Swapping side chains on a nanobody against a plant autophagy-related protein

A tyrosine stands out in this site, set in a strand between a lysine and a leucine, with helices rich in charged residues nearby. The target was an autophagy-related protein from the Pentapetalae group of flowering plants, and the binder was a nanobody. All structures and outcomes here came from computational prediction, with nothing measured at the bench.

Target sequence: MGKSTAFKDTFTFEERCQESQDIIARYPDRLPVVVERYTKTDLPEMEKKKYLVPRDMSIGQFIHILSSRLHLSPGKALFIFVQNTLPQTSSLIESVYESFKDEDGFLYMCYSSEKTFGNMNGLSASC

Starting nanobody: QVQLQESGGGLVQAGGSLRLSCAASGTISDIYYMGWYRQAPGKERELVAGIYWSGSTNYADSVKGRFTISRDNAKNTVYLQMNSLKPEDTAVYYCAVERWDSDPVGESEEYWGQGTQVTVSS

Predicted complex (target, then binder):
């Protein structure tokens, strides 16, 4: 079991659109979210990438759930990036989704133990 | 905890037809995608056809126009009608389903059947 393949590399654009549309139609109080590991982090790989997240869940609540799934030690930092932005933990998933959803209808998130330093020769976080 | 019962495989002459069935049982609520995959010797497993709860379908290019997927949501059963079969269709065909569990956040779960052999003789 080597490296995980990125979600966009596993499924075509048409497949991703169809799935997100079906999720939203069937589960109107939830939103489709893909969570992937930042390539340069020391955090473990998540077992699952796809999530149905309640619209009214805060980013902070979701981070807590993800920390539990990763079995992180108390005090271990977990940061969630959306398009190289750190959303406020008080923000609702719905607000982040509307601002950052992909054209395929999924909201993509990247997790890391540290912030990405964009001033390090212009480099930014990537998944 | 989903169990998949596949049936309908076998030996058929080129140009013939087969109909595969896969019935899902167990924790079958929130199955949202059912599909057929195939794997020929020495090749990677590939999607053949899939169907969403809504009835929307997707097909591999190699089977379009020859294969038809359908599902009966009341029975949680997916069917693959395979017409105009070619020797290149010879493979083990696997049924697969994806479902959402019901936690504070939903997570996707994937279940696979044991596979059924389809052999197309020339």
């Amino acid at each position: 079991m080597g490296k995980s393949t990125a979600f966009k590399d596993t499924f075509t654009f048409e497949e991703r659109c169809q799935e997100s549309q079906d999720i939203i139609a069937r589960y109107p109080d939830r939103l489709p979210v893909v969570v992937e590991r930042y390539t340069k982090t020391d955090l473990p790989e998540m077992e699952k990438k796809k999530y149905l997240v309640p619209r009214d869940m805060s980013i902070g609540q979701f981070i807590h759930i993800l920390s539990s799934r990763l079995h992180l030690s108390p005090g271990k930092a977990l940061f969630i990036f959306v398009q190289n932005t750190l959303p406020q933990t008080s923000s609702l998933i719905e607000s982040v989704y509307e601002s950052f959803k992909d054209e395929d209808g999924f909201l993509y998130m990247c997790y890391s133990s540290e912030k990405t330093f964009g001033n390090m020769n212009g480099l930014s976080a990537s998944c | 905890q989903v169990q998949l019962q596949e049936s309908g495989g076998g030996l058929v002459q080129a140009g013939g037809s087969l109909r595969l069935s896969c019935a899902a049982s167990g924790t079958i609520s929130d199955i949202y995608y059912m599909g057929w995959y195939r794997q020929a010797p020495g090749k990677e497993r590939e999607l053949v056809a899939g169907i969403y709860w809504s009835g929307s379908t997707n097909y591999a290019d190699s089977v379009k126009g020859r294969f038809t997927i359908s599902r009966d949501n009341a029975k949680n059963t997916v069917y693959l009608q395979m017409n105009s079969l070619k020797p290149e269709d010879t493979a083990v065909y696997y049924c697969a389903v994806e479902r959402w569990d019901s936690d504070p956040v939903g997570e996707s779960e994937e279940y696979w059947g044991q596979g059924t052999q389809v052999t197309v003789s020339s």

Numbering runs sequentially along each chain, without an antibody scheme. The nanobody's CDR1 and CDR2 faced the target's helix spanning E15 to R26. In CDR3, W100 lay against the target's I23, Y27, K50, Y51 and L52, and V105 against its Y51, V53, M57, F62 and I65. Every swap below was in the nanobody, made on the best design so far and compared with it.

The first design, W53R in CDR2, was predicted to diminish binding. The tryptophan had rested against the target's R26. Arginine kept that contact and formed a salt bridge with the target's D22, but it put positive charge beside R26, and neighboring contacts were lost. Repulsion may have outweighed the new bridge.

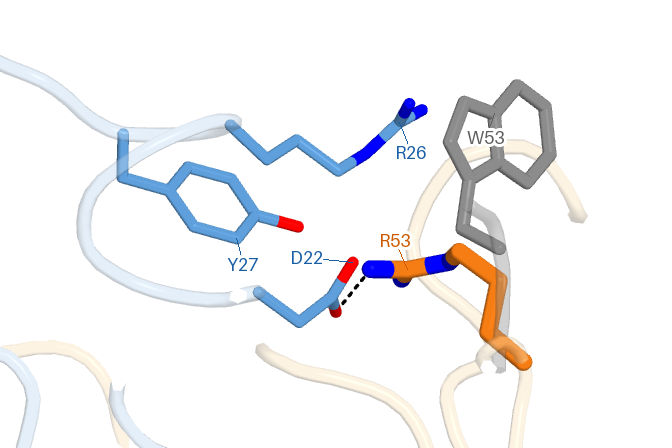
W53R near the target's D22, R26 and Y27, with the old side chain gray, the new one orange and target residues blue. These views use one predicted model apiece and draw its polar contacts as dashes; the text counts only contacts that most of the models share.

S108A in CDR3 left predicted affinity about the same. Alanine lost serine's packing against the target's K50 but kept the hydrogen bond to K48, which came from the backbone and needed no hydroxyl.

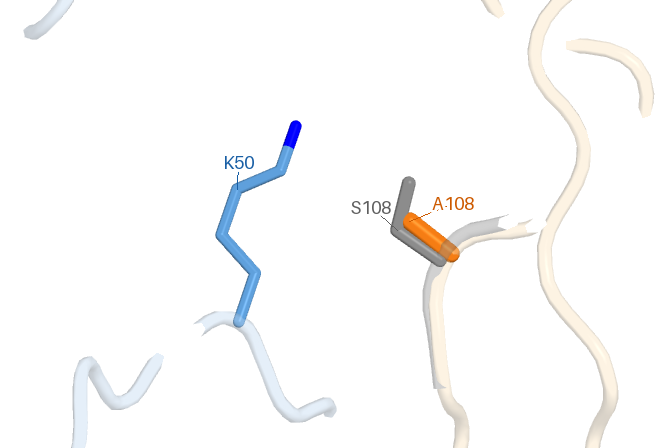
S108A beside the target's K50.

With G106L, also in CDR3, predicted binding hardly moved. Glycine's backbone had paired with that of the target's L52. Leucine preserved this and added packing on the target's R30 and L52, while the binder's W100 lost touch with Y51. Gains and losses may have cancelled.

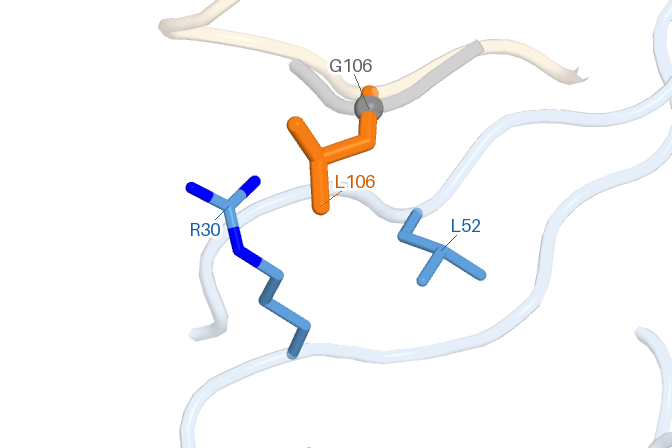
G106L with the target's R30 and L52.

Combining S29F in CDR1 with V105I and G106N was expected to hurt. Position 29 had no stable contact either way. Isoleucine kept valine's hydrophobic partners and reached the target's R69, while asparagine kept the backbone pairing and hydrogen-bonded to the target's R30. These added contacts did not explain the decline, and no swap could be singled out.

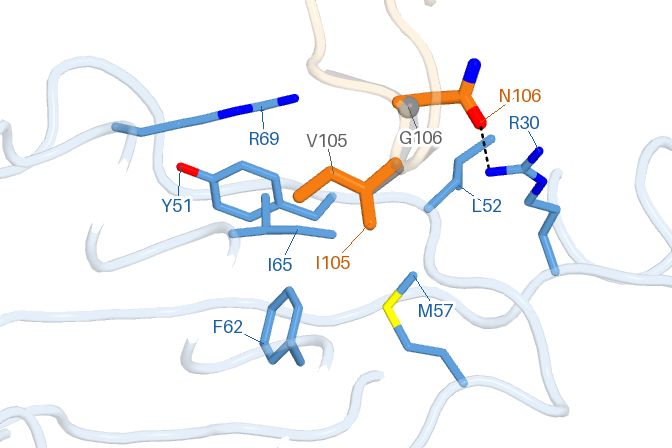
V105I and G106N among the target's R30, Y51, L52, M57, F62, I65 and R69.

S56T in CDR2 made no real difference to predicted affinity. Both small hydroxyl side chains touched and hydrogen-bonded to the target's Q18.

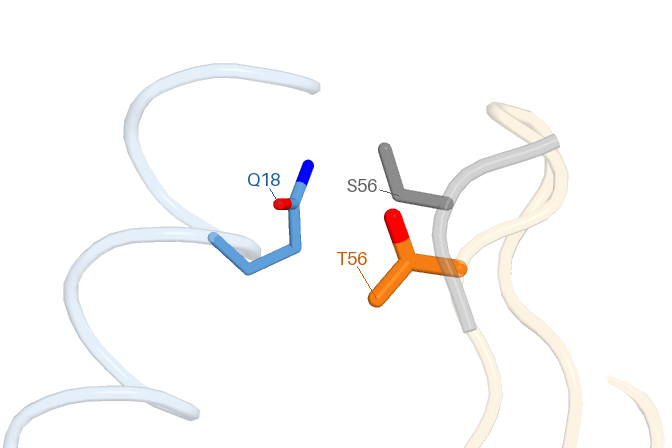
S56T next to the target's Q18.

W53F was likewise predicted to be neutral. Phenylalanine lay against the target's R26 as tryptophan had. Set beside the arginine result, this suggested that an uncharged aromatic ring suited the spot, and that a smaller one sufficed.

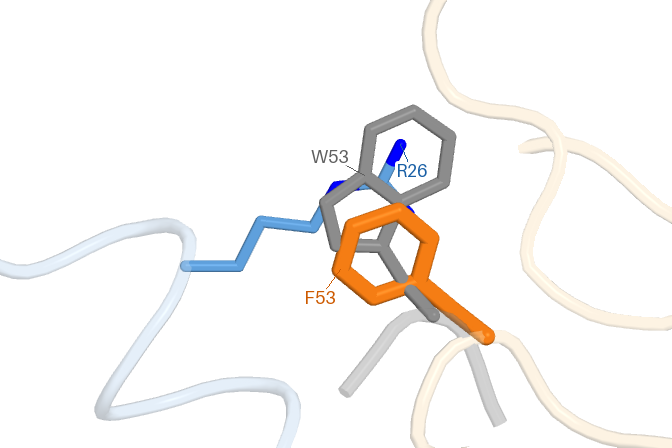
W53F and the target's R26.

After S108L, predicted binding stayed level. Like alanine, leucine kept the backbone bond to the target's K48 and gave up packing on K50. Some CDR2 contacts also faded, at no evident cost.

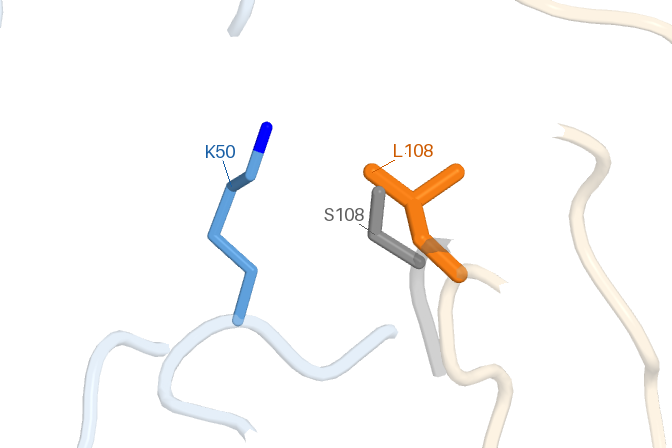
S108L beside the target's K50.

E109M in CDR3 was expected neither to help nor to hurt. Glutamate and methionine each only grazed the target's K48, so the charge seemed to matter little at this stage.

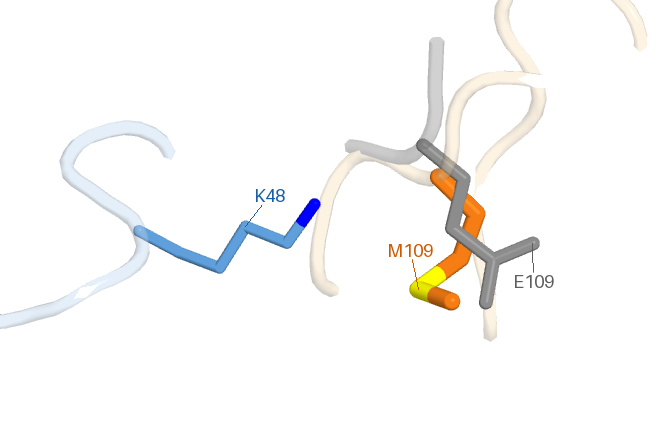
E109M near the target's K48.

Predicted affinity fell with P104S in CDR3. Proline had packed against the target's I65 and made a backbone hydrogen bond to R30, whereas serine only brushed them. New backbone bonds formed nearby, but the binder's V105 lost the target's V53. Serine may have been too small and flexible to hold the loop as well.

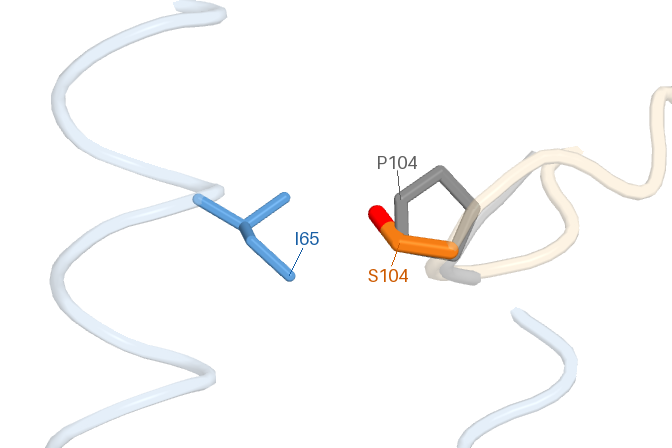
P104S with the target's I65.

One position earlier, D103N was predicted to boost binding, and this became the best design so far. Aspartate had made only marginal contact with the target's R30 and R69, and asparagine only with R30. The contacts did not show why removing this charge helped.

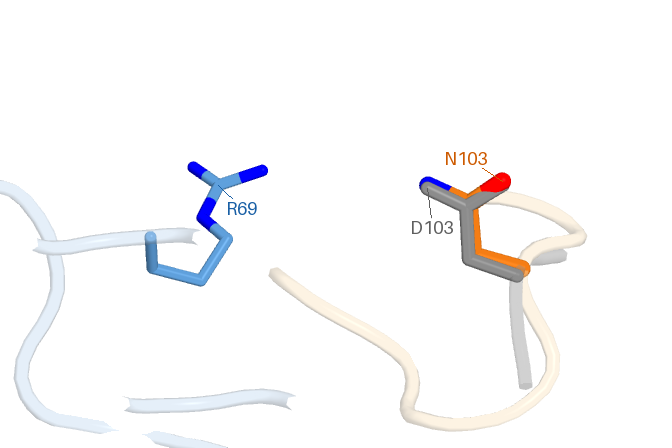
D103N and the target's R69.

When E98W, W100L and E107V were made together in CDR3, predicted affinity fell sharply. Tryptophan at 98 traded a salt bridge with the target's K50 for packing on F11 and E19. Leucine at 100 still touched the target's Y27 and L52 but no longer I23, K50 or Y51. Valine at 107 kept its packing but lost a salt bridge with the target's R69. Shrinking W100 was a plausible cause, though it was never tested alone.

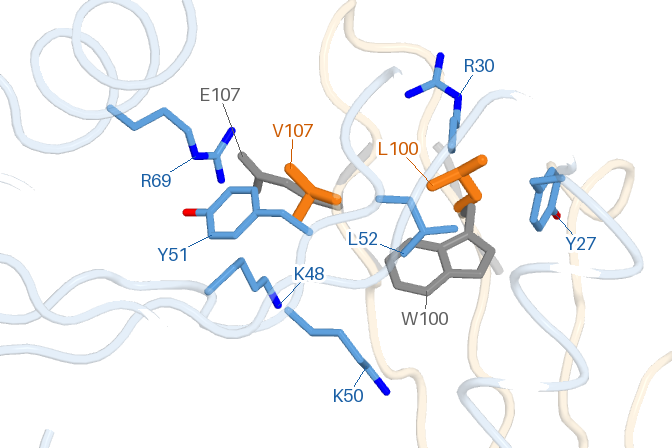
W100L and E107V with the target's Y27, R30, K48, K50, Y51, L52 and R69.

The set S56Q, E98A and G106Y was predicted to diminish binding greatly. Glutamine still touched the target's Q18, but alanine gave up the bridge to K50. Tyrosine kept the backbone pairing and packed on the target's Y27, R30 and L52, while the binder's D30 lost its packing on Y27. The missing bridge, crowding by the ring, or both could have been responsible.

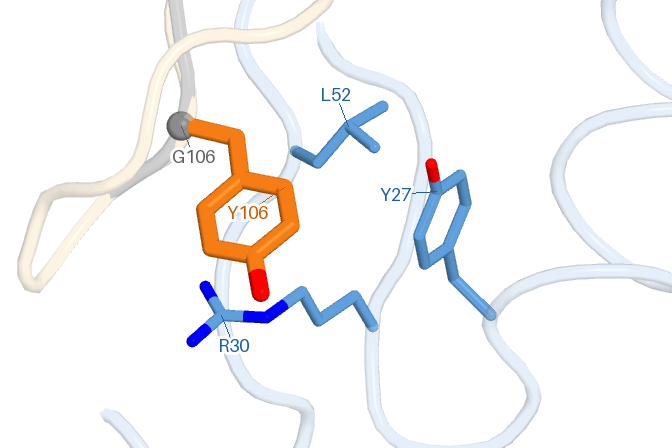
G106Y with the target's Y27, R30 and L52.

S54I in CDR2, together with P104T and E107V, was expected to help, and all were carried forward. Serine had hydrogen-bonded to the target's D22; isoleucine packed against it and bonded through the backbone. Threonine at 104 retained the backbone bond to the target's R30, which serine there had lost. Valine at 107 stayed against the target's K48 and Y51 without the R69 bridge, so that bridge appeared dispensable. The gain belonged to the group as a whole.

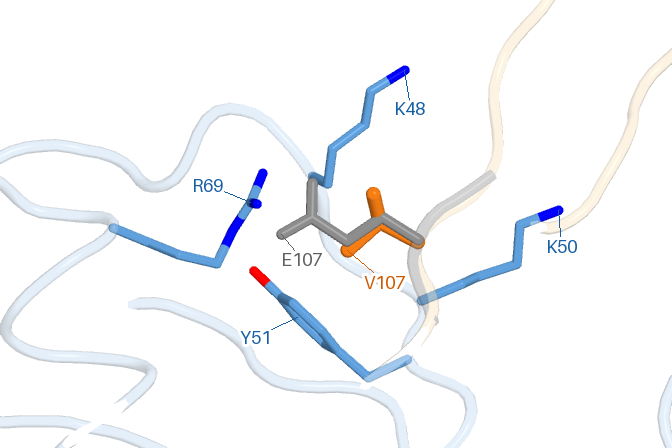
E107V among the target's K48, K50, Y51 and R69.

Predicted affinity rose with Y32L in CDR1, making it the best design so far. Tyrosine had touched the target's E19 and hydrogen-bonded to K50. Leucine instead nestled against the target's D22, I23, R26 and Y27, and the binder's D30 gained a salt bridge with R26. A compact hydrophobic side chain may have let CDR1 settle better against the helix.

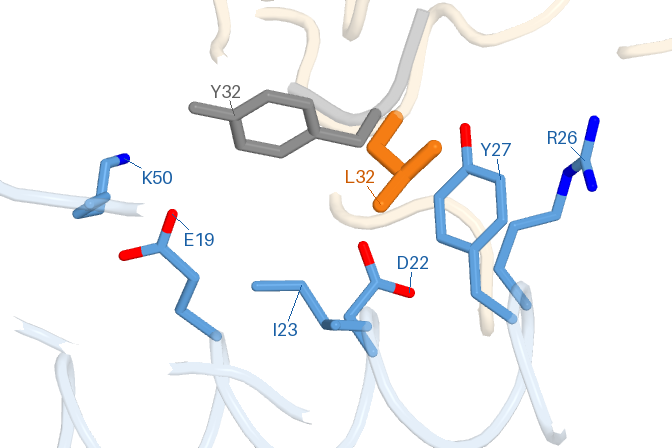
Y32L with the target's E19, D22, I23, R26, Y27 and K50.

Y52H and N58G in CDR2, combined with G106Y, were expected to hurt badly. The binder's Y52 had covered the target's Q18, E19 and D22, N58 had been peripheral, and G106 had paired with the target's L52. The variant could not be placed reliably, so its contacts were unknown. G106Y had now appeared in two steep declines, though never alone.

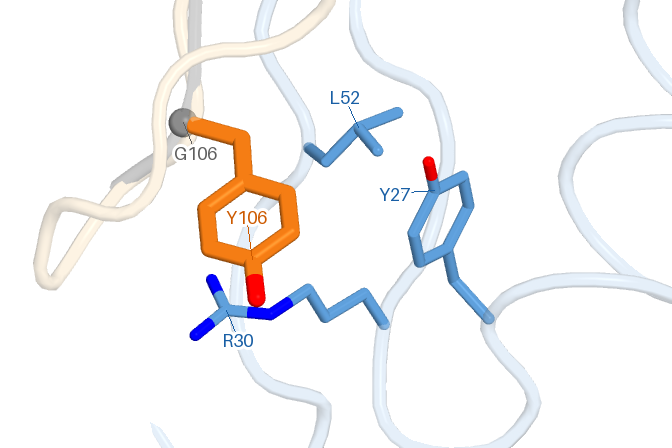
G106Y shown with the target's Y27, R30 and L52.

I54W was predicted to diminish binding severely. Isoleucine had fitted against the target's Q21 and D22, and with tryptophan no trustworthy binding arrangement emerged. Since serine and isoleucine had both been accommodated, the ring was probably too bulky for this face of the helix.

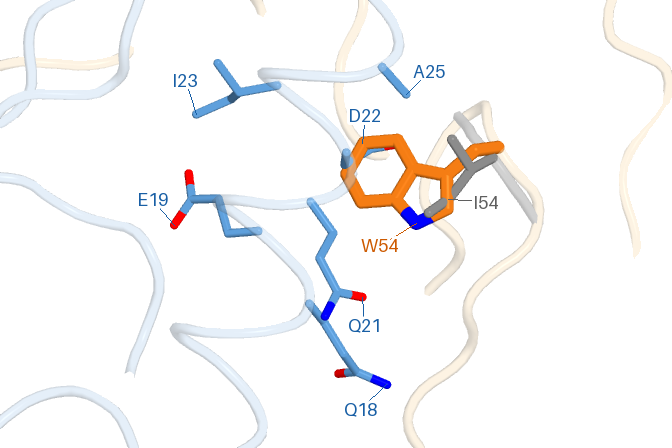
I54W laid onto the earlier design's pose, with the target's Q18, E19, Q21, D22, I23 and A25.

With T57L in CDR2, predicted affinity fell a long way. Threonine had made a backbone hydrogen bond to the target's Q18, while leucine made no lasting contact. The binder's D30 also lost its salt bridge, and L32 slipped off the target's I23 and R26. Threonine may have supported a loop shape on which these contacts depended.

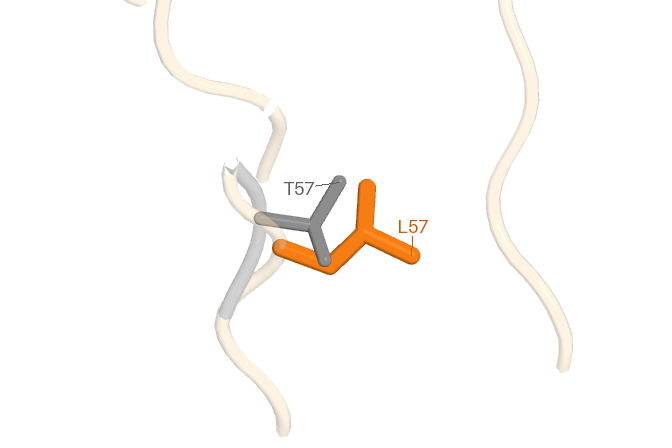
T57L, with no target residue close enough to be drawn.

Making I28T in CDR1 along with L32Y and G106A left predicted affinity essentially unchanged. Position 28 stayed away from the target. Tyrosine at 32 returned to the target's E19 and K50, and the binder's D30 lost its bridge. Alanine at 106 kept the backbone pairing and added packing on the target's L52. The other swaps may have offset the reversal, or leucine's advantage at 32 may have depended on context.

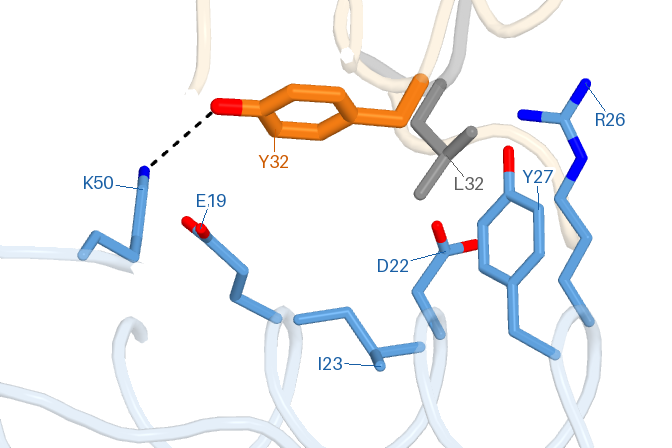
L32Y with the target's E19, D22, I23, R26, Y27 and K50.

The best design overall carried Y32L, S54I, D103N, P104T and E107V. It was predicted to bind far better than the starting nanobody, with a confidently modelled interface.

Final nanobody: QVQLQESGGGLVQAGGSLRLSCAASGTISDILYMGWYRQAPGKERELVAGIYWIGSTNYADSVKGRFTISRDNAKNTVYLQMNSLKPEDTAVYYCAVERWDSNTVGVSEEYWGQGTQVTVSS

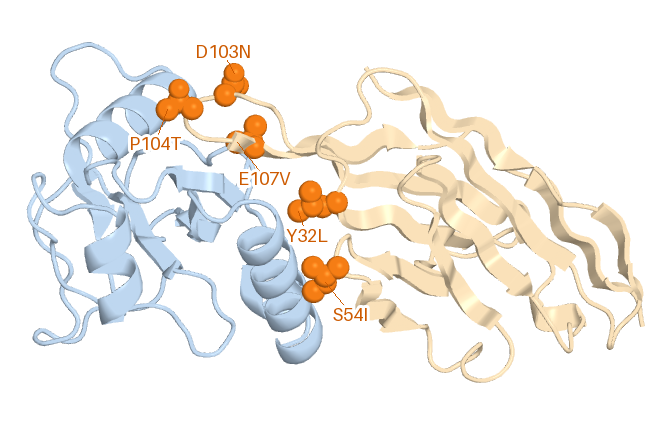
The whole final complex, with the target pale blue, the binder pale orange and side chains that differ from the start as orange spheres.

For this target, the predictions favored a CDR3 with hydrophobic anchors and backbone hydrogen bonds. That meant a large aromatic at 100 beside the target's I23, Y27 and L52, and valine at 105 against its Y51, M57, F62 and I65. Glutamate at 98 paired with the target's K50, although none of these binder positions was changed alone. Backbone bonds from 104, 106 and 108 held the loop, with glycine or leucine acceptable at 106 and some freedom at 108. Asparagine was preferred to aspartate at 103, and 107 needed no charge.

Along the target's helix, the predictions favored leucine at binder position 32 with D30 nearby, an uncharged aromatic at 53, a medium-sized hydrophobe at 54 and threonine at 57, with Y52 left in place. They argued against arginine at 53, tryptophan at 54, leucine at 57 and serine at 104. Tyrosine at 106, shrinking W100 and removing the charge at 98 also looked risky, though that evidence came only from combined swaps.